# Nanobody design against a metal-sulfur cluster assembly factor

A tryptophan in a helix near the C-terminus is the most distinctive residue of this site on a metal-sulfur cluster assembly factor from Verrucomicrobiota. A proline-rich stretch precedes it, and a charged N-terminal helix forms another part of the surface.

Target sequence, possibly one domain of the protein: MIREEALWEALRRVVDPELGCNIVDLGLVYELECREDRVRVHMTTTNPGCPLEGVLVAGAQQALLSVPGVTEAEVIVVHDPPWHPGLVRPEGWSDLHARD

Starting nanobody (VHH): EVQLVESGGGLVQAGGSLRLSCAASGFTDNDYLMYWYRQAPGKEREWVAAIGPDGSTRYADSVKGRFTISRDNSKNTVYLQMNSLKPEDTAVYYCNVERYTGYHITEDYWGQGTQVTVSS

Predicted structure:
């Protein structure tokens, strides 16, 4: 049985290369579903038209596939609702300030 | 049962000030995120400000330096002090509370909104 916490932990290893903070703490992951051995994630990027979107998608997919029992992982990028800095989790706020 | 009650909206002249309140009831602890959003007629809803359980704050660029979000955990209330108001700040302002448990948001509550009108 796949643990949902393990999926979230795996996604926390995926770092946004522009901000240097993981995609979970940045609030970029909007939805996570797990059905049997299949996982689906809806996520966004911090900037519309991010040139590194493909890198983030591939990283998220590989992280999900690294979780024991996951055989298929689908990562869908959405832009509605648009991301904003208020979605950053408290843990991620210090990482954003460290870039000053 | 969780309830959000917003107050403090009204009509004010440009350059004036207004203070919004959002009283939250039904929470058993202070481990939640509180937000203000606004929606002007014919526009999409936009984020205004956020405050975390640790008191840390974030602001949209359009309000930074003019608006201040704060919270009183003893009253489960969040405030939005709005100074130097402009006509473009005219909108319905919504309070939003999200409960945060480790990895993700598990609860999401909205108030009914309070109208702010800034005349020139």
């Amino acid at each position: 049985m796949i643990r949902e916490e393990a999926l979230w932990e795996a996604l926390r290893r995926v770092v946004d290369p522009e901000l240097g903070c993981n995609i979970v703490d940045l609030g970029l992951v909007y939805e996570l579903e797990c059905r049997e051995d299949r996982v689906r994630v809806h996520m966004t990027t911090t900037n519309p038209g991010c040139p590194l979107e493909g890198v983030l998608v591939a990283g998220a997919q590989q992280a999900l596939l690294s979780v024991p029992g996951v055989t298929e992982a689908e990562v869908i990028v959405v832009h509605d609702p648009p991301w904003h800095p208020g979605l950053v989790r408290p843990e991620g706020w210090s990482d954003l300030h460290a870039r000053d | 049962e969780v309830q959000l009650v917003e107050s403090g909206g009204g009509l004010v002249q440009a350059g004036g000030s207004l203070r919004l309140s959002c009283a939250a009831s039904g929470f058993t602890d202070n481990d939640y995120l509180m937000y203000w959003y606004r929606q002007a007629p014919g526009k999409e809803r936009e984020w205004v400000a956020a405050i975390g359980p640790d008191g840390s704050t974030r602001y949209a660029d359009s309000v930074k330096g003019r608006f201040t979000i704060s919270r009183d955990n003893s009253k489960n209330t969040v405030y939005l002090q709005m100074n130097s108001l402009k006509p473009e700040d005219t909108a319905v302002y919504y309070c939003n509370v999200e409960r945060y448990t480790g990895y993700h948001i598990t609860e999401d509550y909205w108030g009914q909104g309070t109208q702010v009108t800034v005349s020139s």

All structures and binding outcomes here were computed, not measured. Residues are numbered sequentially along each chain, not by an antibody scheme. Each candidate was made from the working design, the best so far, and compared with it. Changes always refer to the binder.

## Y100->R

In CDR3, Y100 lay against target R89 and P90 and hydrogen-bonded to R89 and E91. Arginine was predicted to be deleterious, and the starting design stayed. No reliable pose emerged, so the cause was unclear.

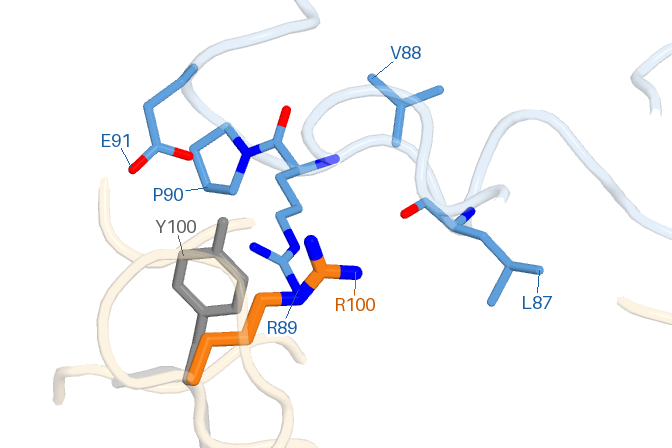
Y100->R overlaid on the earlier pose near target R89, P90 and E91, with the old side chain gray, the new one orange and target residues blue. The close-ups each come from a single predicted structure, whose polar contacts are dashed; the discussion ignores those that don't recur across predictions.

## R58->L

R58 in CDR2 rested on target W93 and hydrogen-bonded to its backbone. Leucine was predicted to boost binding, and this became the working design. L58 packed against target P85 and W93, while binder A50 also reached W93. A compact hydrophobic side chain probably suited these rings well enough to outweigh the lost hydrogen bond.

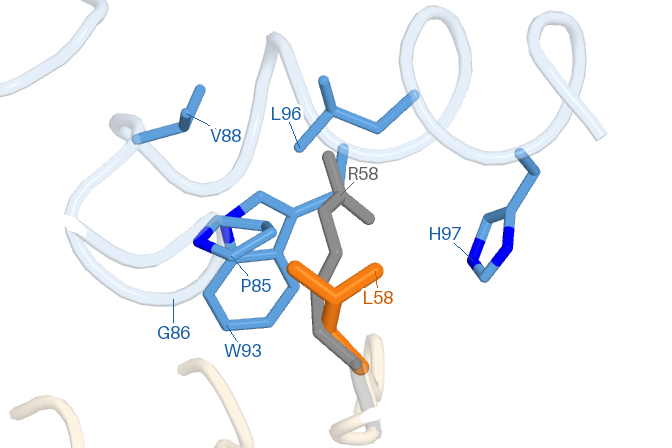
R58->L among target P85, W93, L96 and H97.

## Y100->R

With L58 in place, Y100 leaned on target R89 and P90. This time arginine was predicted to be neutral, and it was not kept. R100 formed a salt bridge with target E91 but sat near the positive R89, while binder Y35 lost its contacts with target H84 and G86. Gains and losses may have cancelled.

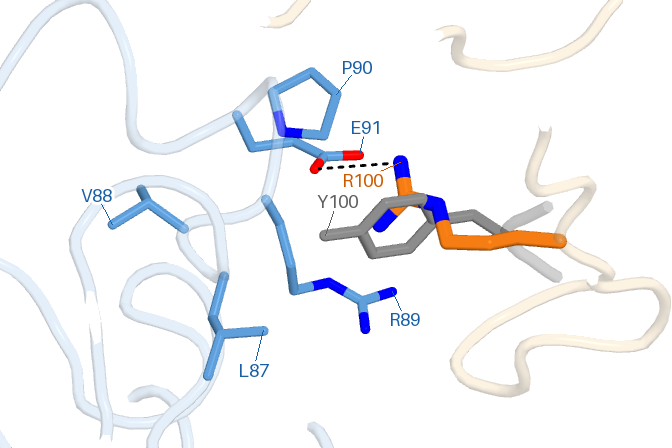
Y100->R beside target R89, P90 and E91.

## Y35->V + I51->L + P53->S + Y100->R

Y35 in CDR1 touched target H84 and G86, hydrogen-bonding to the G86 backbone. In CDR2, I51 grazed target W93 and P53 had no stable contact, while Y100 met target R89 and P90. The set was predicted to diminish binding sharply and was dropped. No dependable pose was found. Removing the Y35 ring was a possible cause, but the changes could not be separated.

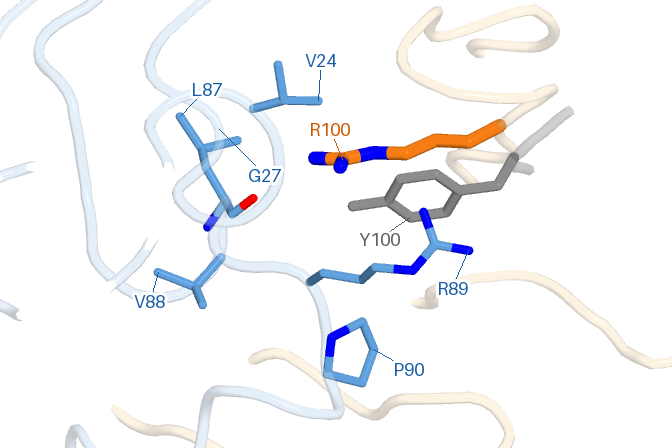
Y100->R overlaid on the earlier pose near target L87, R89 and P90.

## L33->N

L33 in CDR1 packed against target P90 and W93. Asparagine was expected to hurt binding and was not adopted. N33 retained only P90, and binder Y35 lost its hold on target H84 and G86. A small polar amide was probably a poorer partner than leucine for these largely nonpolar rings.

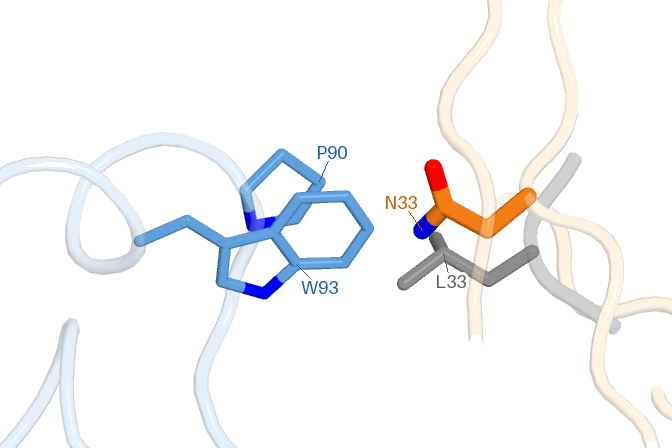
L33->N next to target P90 and W93.

## L33->Q + G52->L + L58->S + Y103->R

L33 and L58 both met target W93, along with P90 and P85 respectively, and G52 in CDR2 only brushed W93. Y103 in CDR3 lay on target W8, E9 and R12. The combination was predicted to be strongly deleterious and was discarded. It gave no trustworthy pose, though losing nonpolar packing on both parts of the site was a plausible explanation.

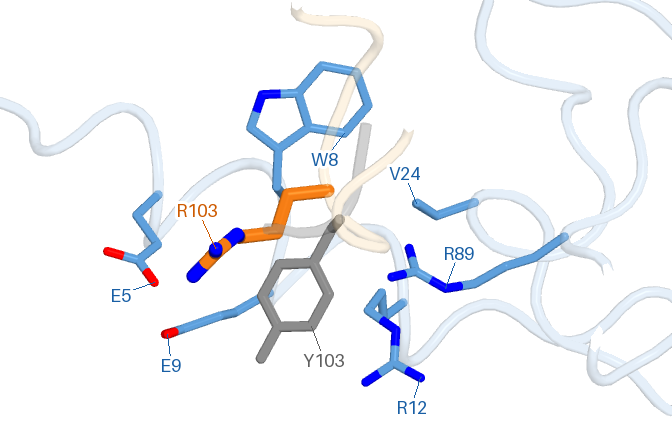
Y103->R overlaid on the earlier pose near target W8, E9 and R12.

## S56->K

S56 in CDR2 sat against target W93. Lysine was predicted to diminish binding, so serine stayed. K56 still touched W93 but found no charged partner, and elsewhere binder D61 came near the like-charged target D100. The contacts offered no firm explanation.

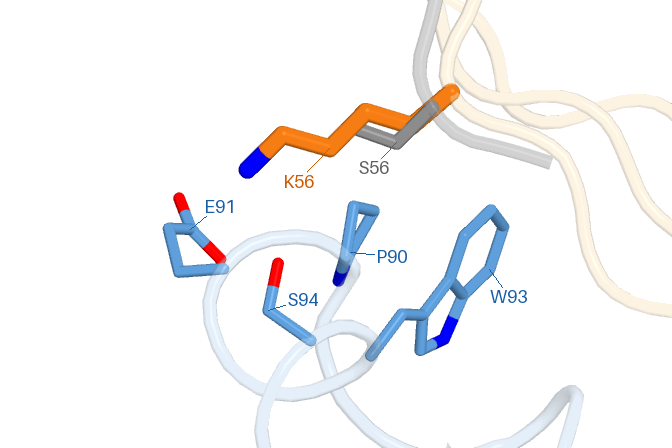
S56->K near target P90, E91, W93 and S94.

## G52->S + T57->N + Y100->R + G102->E

In CDR2, G52 skimmed target W93 and T57 made a backbone hydrogen bond to target H97. In CDR3, Y100 rested on target R89 and P90, and the G102 backbone bonded to R89. Together the changes were predicted to be beneficial, and all were carried into the new working design.

S52 packed against target P90 and W93, and N57 preserved the H97 bond. R100 lay along target L87 and hydrogen-bonded to the G86 and L87 backbone, a natural pairing for arginine's donor groups. E102 made a salt bridge and a backbone hydrogen bond with target R12, despite the nearby negative E9. Binder Y103 also gained a hydrogen bond to target E9 and contact with V24. No single change could be credited, particularly as Y100->R alone had been predicted to be neutral in this background.

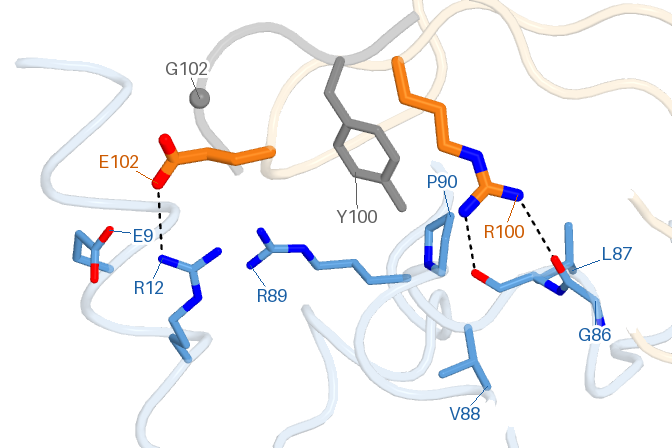
Y100->R and G102->E with target E9, R12, G86, L87 and R89.

## E102->W

E102 paired with target R12 and lay close to E9. Tryptophan was expected to hurt, and glutamate was retained. W102 spread over target E5, W8, E9 and R12 and hydrogen-bonded to E5, but the bonds to R12 disappeared. Binder Y103 lost its bond to target E9, and R100 lost part of its grip. The bulky ring may have disturbed its CDR3 neighbours.

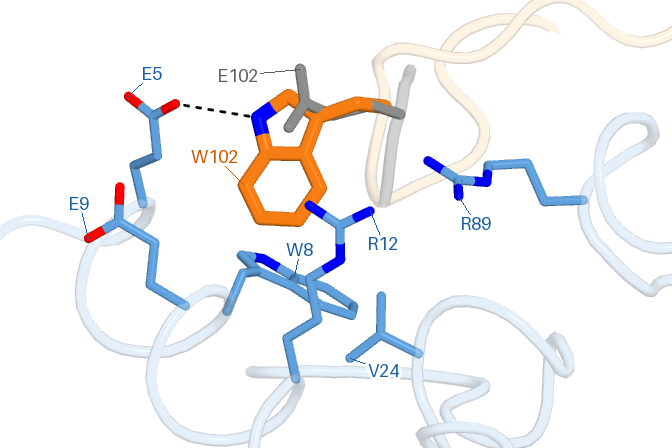
E102->W against target E5, W8, E9 and R12.

## Y35->L + L58->F + R100->K + Y103->L

Y35 contacted target H84 and G86, and L58 nestled among target P85, W93, L96 and H97. R100 bonded to the target backbone at G86 and L87, while Y103 covered target E5, W8, E9, R12 and V24. This candidate was predicted to diminish binding greatly and was set aside. With no credible pose, the loss could not be traced to any one change.

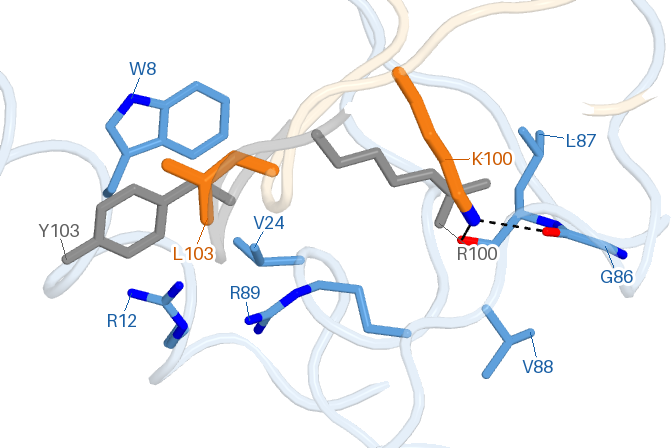
Y103->L and R100->K near target W8, R12, V24, G86 and L87.

## Y103->N

Y103 packed across the target's N-terminal helix and V24, hydrogen-bonding to E9. Asparagine was predicted to be deleterious, so tyrosine stayed. N103 touched target W8 and bonded to R12, but lost the other contacts, and binder E102 lost its salt bridge. The short side chain apparently could not replace a broad ring.

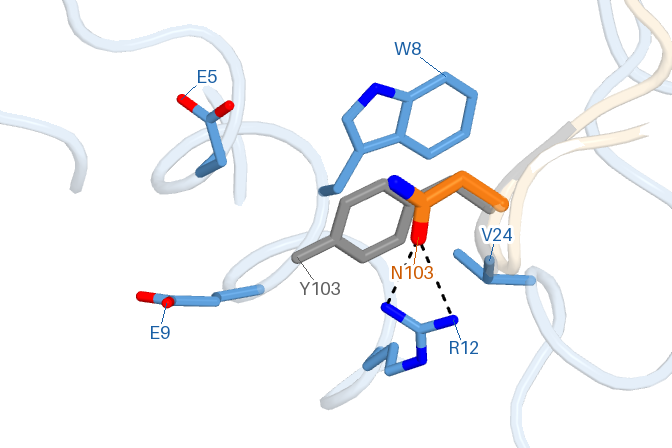
Y103->N facing target E5, W8, E9, R12 and V24.

## L33->E

In this working design, L33 rested on target P90. Glutamate was expected to hurt binding and was rejected. E33 touched target P90 and W93, but binder Y35 again lost its contacts. As with asparagine, a polar group seemed ill suited to this nonpolar patch.

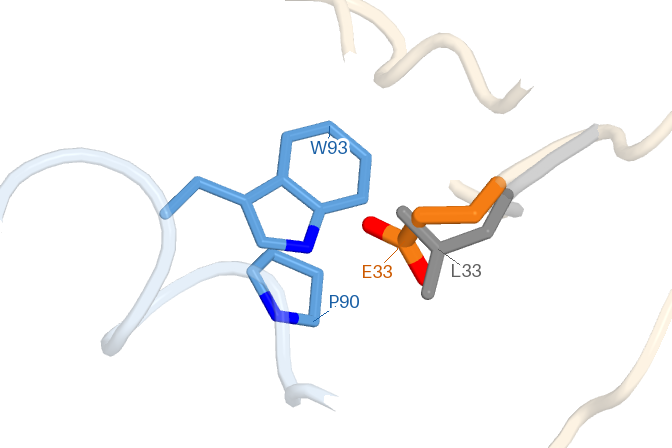
L33->E beside target P90 and W93, with the old binder overlaid on the new pose.

## Y35->S + S56->R + N57->L + R100->K

Y35 and R100 both bonded to the backbone of target G86, S56 touched target W93, and the N57 backbone bonded to target H97. A large drop in binding was predicted, and the working design stood. The binder adopted a different pose, with R56 reaching target W93, L96 and A98, and L57 touching R99. K100 bonded to G86, but S35 had no lasting contact. The added CDR2 contacts apparently did not compensate for what was lost.

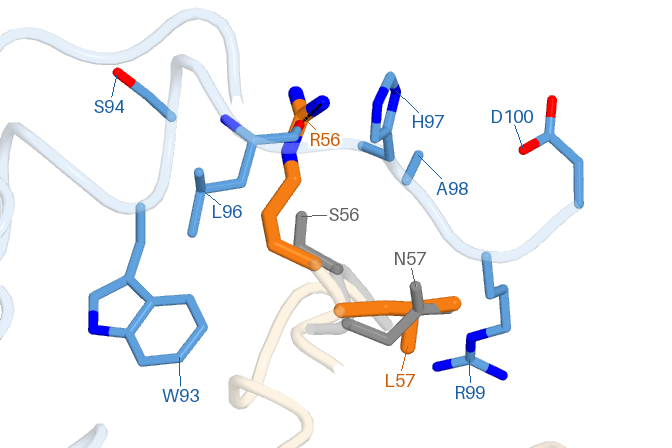
S56->R and N57->L near target W93, L96, H97, A98 and R99, with the old binder overlaid on the new pose.

## I51->W + E102->Q + Y103->F + H104->N

I51 lightly touched target W93. In CDR3, E102 paired with target R12, Y103 lay across the N-terminal helix and bonded to E9, and H104 met target W8. The set was predicted to be strongly deleterious and was not kept. W51 added no contact and N104 stayed on W8, while Q102 only grazed the target and F103 lost E9 and V24. Weaker CDR3 anchoring was a possible cause, as was crowding by W51 within the binder.

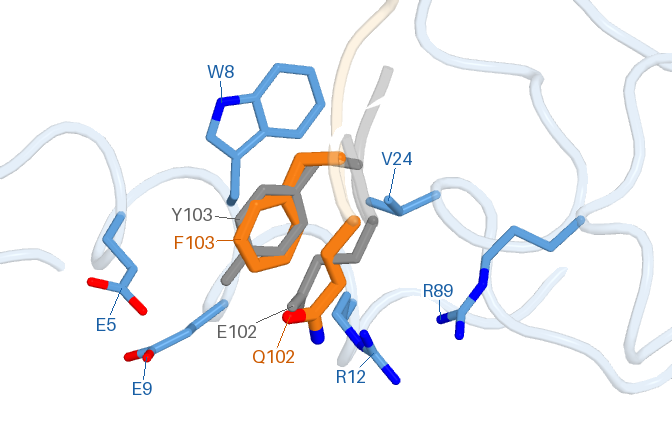
Y103->F and E102->Q near target E5, W8, E9, R12 and V24.

## E102->Q

E102 held target R12 through a salt bridge and a backbone hydrogen bond, with E9 nearby. Glutamine alone was predicted to be neutral, and glutamate remained. Q102 hydrogen-bonded to R12 through both side chain and backbone. The charge therefore seemed dispensable, perhaps because losing the salt bridge also removed the repulsion from E9.

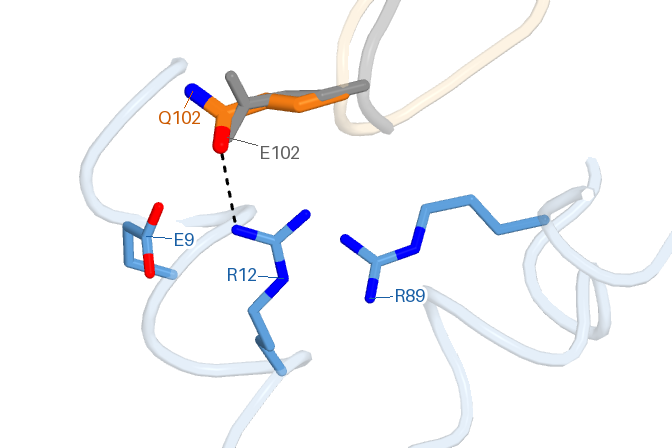
E102->Q among target E9, R12 and R89.

## Y35->D + L58->Y + R100->L + Y103->M

Y35 and R100 engaged the target between H84 and L87, L58 sat in the patch around target W93, and Y103 covered the N-terminal helix. These changes were expected to hurt binding severely and were dropped. The pose shifted, with D35 bonding to target H84 and Y58 touching P85, G86 and W93. L100 met target L87 but could not hydrogen-bond through its side chain, and M103 kept only W8. The losses were too widespread to assign individually.

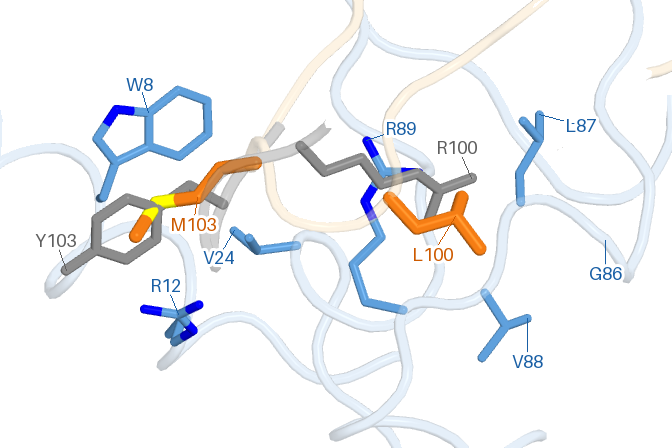
Y103->M and R100->L near target W8, R12, G86 and L87.

## L58->F

L58 packed against target P85, W93, L96 and H97. Phenylalanine was predicted to diminish binding, so leucine stayed. F58 kept P85, W93 and L96 but lost H97, and the bond from binder N57 to H97 also vanished. The larger, rigid ring probably fitted less well, suggesting that shape mattered alongside hydrophobicity.

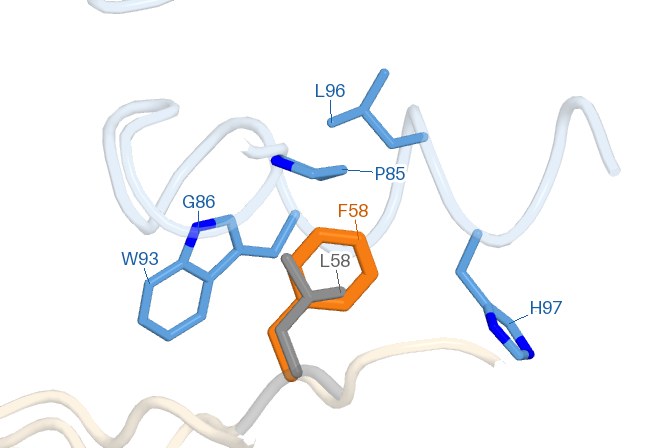
L58->F among target P85, W93, L96 and H97.

## Y35->F

Y35 lay against target H84 and G86 and hydrogen-bonded to the G86 backbone. The predicted effect of phenylalanine was neutral, and tyrosine was retained. F35 preserved the packing without the hydrogen bond, suggesting that the hydroxyl contributed little.

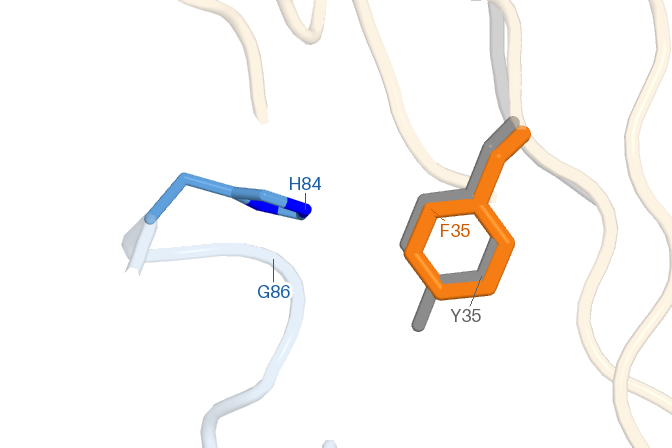
Y35->F against target H84 and G86.

## E98->L + R100->K + Y103->W + I105->K

In CDR3, E98 and I105 had no persistent target contacts. R100 bonded to the target backbone at G86 and L87, and Y103 spanned the N-terminal helix. The combination was predicted to be deleterious and was not adopted. L98 grazed target L87, W103 only brushed target E5 and W8, and neither lysine made a stable contact. Binder E102 also lost target R12, so CDR3 seemed to have largely disengaged.

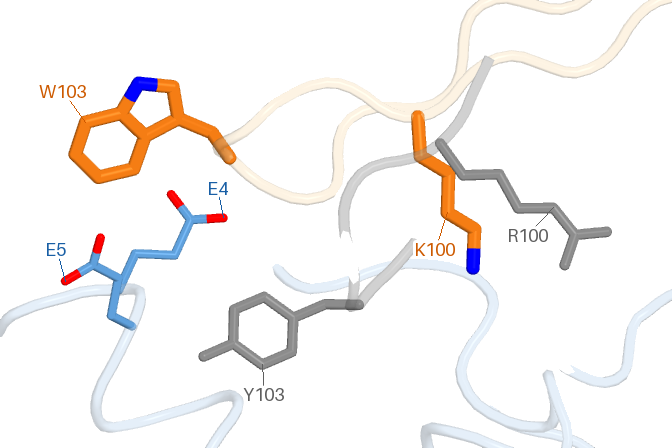
Y103->W and R100->K near target E4 and E5, with the old binder overlaid on the new pose.

## The resulting design

The best design carried G52->S + T57->N + R58->L + Y100->R + G102->E. It was predicted to bind far better than the start, with a confidently modelled interface.

Its sequence: EVQLVESGGGLVQAGGSLRLSCAASGFTDNDYLMYWYRQAPGKEREWVAAISPDGSNLYADSVKGRFTISRDNSKNTVYLQMNSLKPEDTAVYYCNVERRTEYHITEDYWGQGTQVTVSS

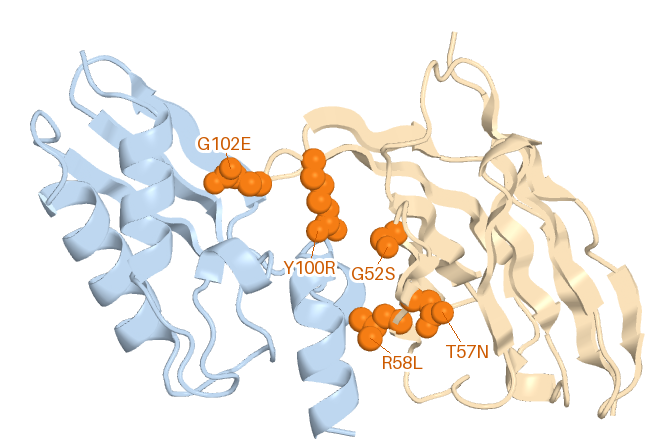
The whole complex, with the target pale blue, the binder pale orange and side chains that differ from the start shown as orange spheres.

## What the target wants from a binder

Around target P85, P90 and W93, the predictions favor compact packing. Leucine was preferred to arginine or phenylalanine at binder position 58, and to asparagine or glutamate at 33. Small residues at 50, 52 and 56 completed this patch, and serine was preferred to lysine at 56.

At target H84 to L87, the modelled interface rested on binder Y35, R100 and the framework aromatics Y37 and W47, the last two never varied. Tyrosine and phenylalanine served about equally at 35. Candidates lacking a ring there were all predicted to bind far worse, though each carried other changes. Arginine at 100 was favored only together with S52, N57 and E102.

On the target's N-terminal helix, the predictions favor tyrosine at 103, spanning W8, E9 and R12, with glutamate or glutamine at 102 to hydrogen-bond to R12. They argue against a bulky ring at 102, a short polar residue at 103, and replacing several of the main contact residues at once.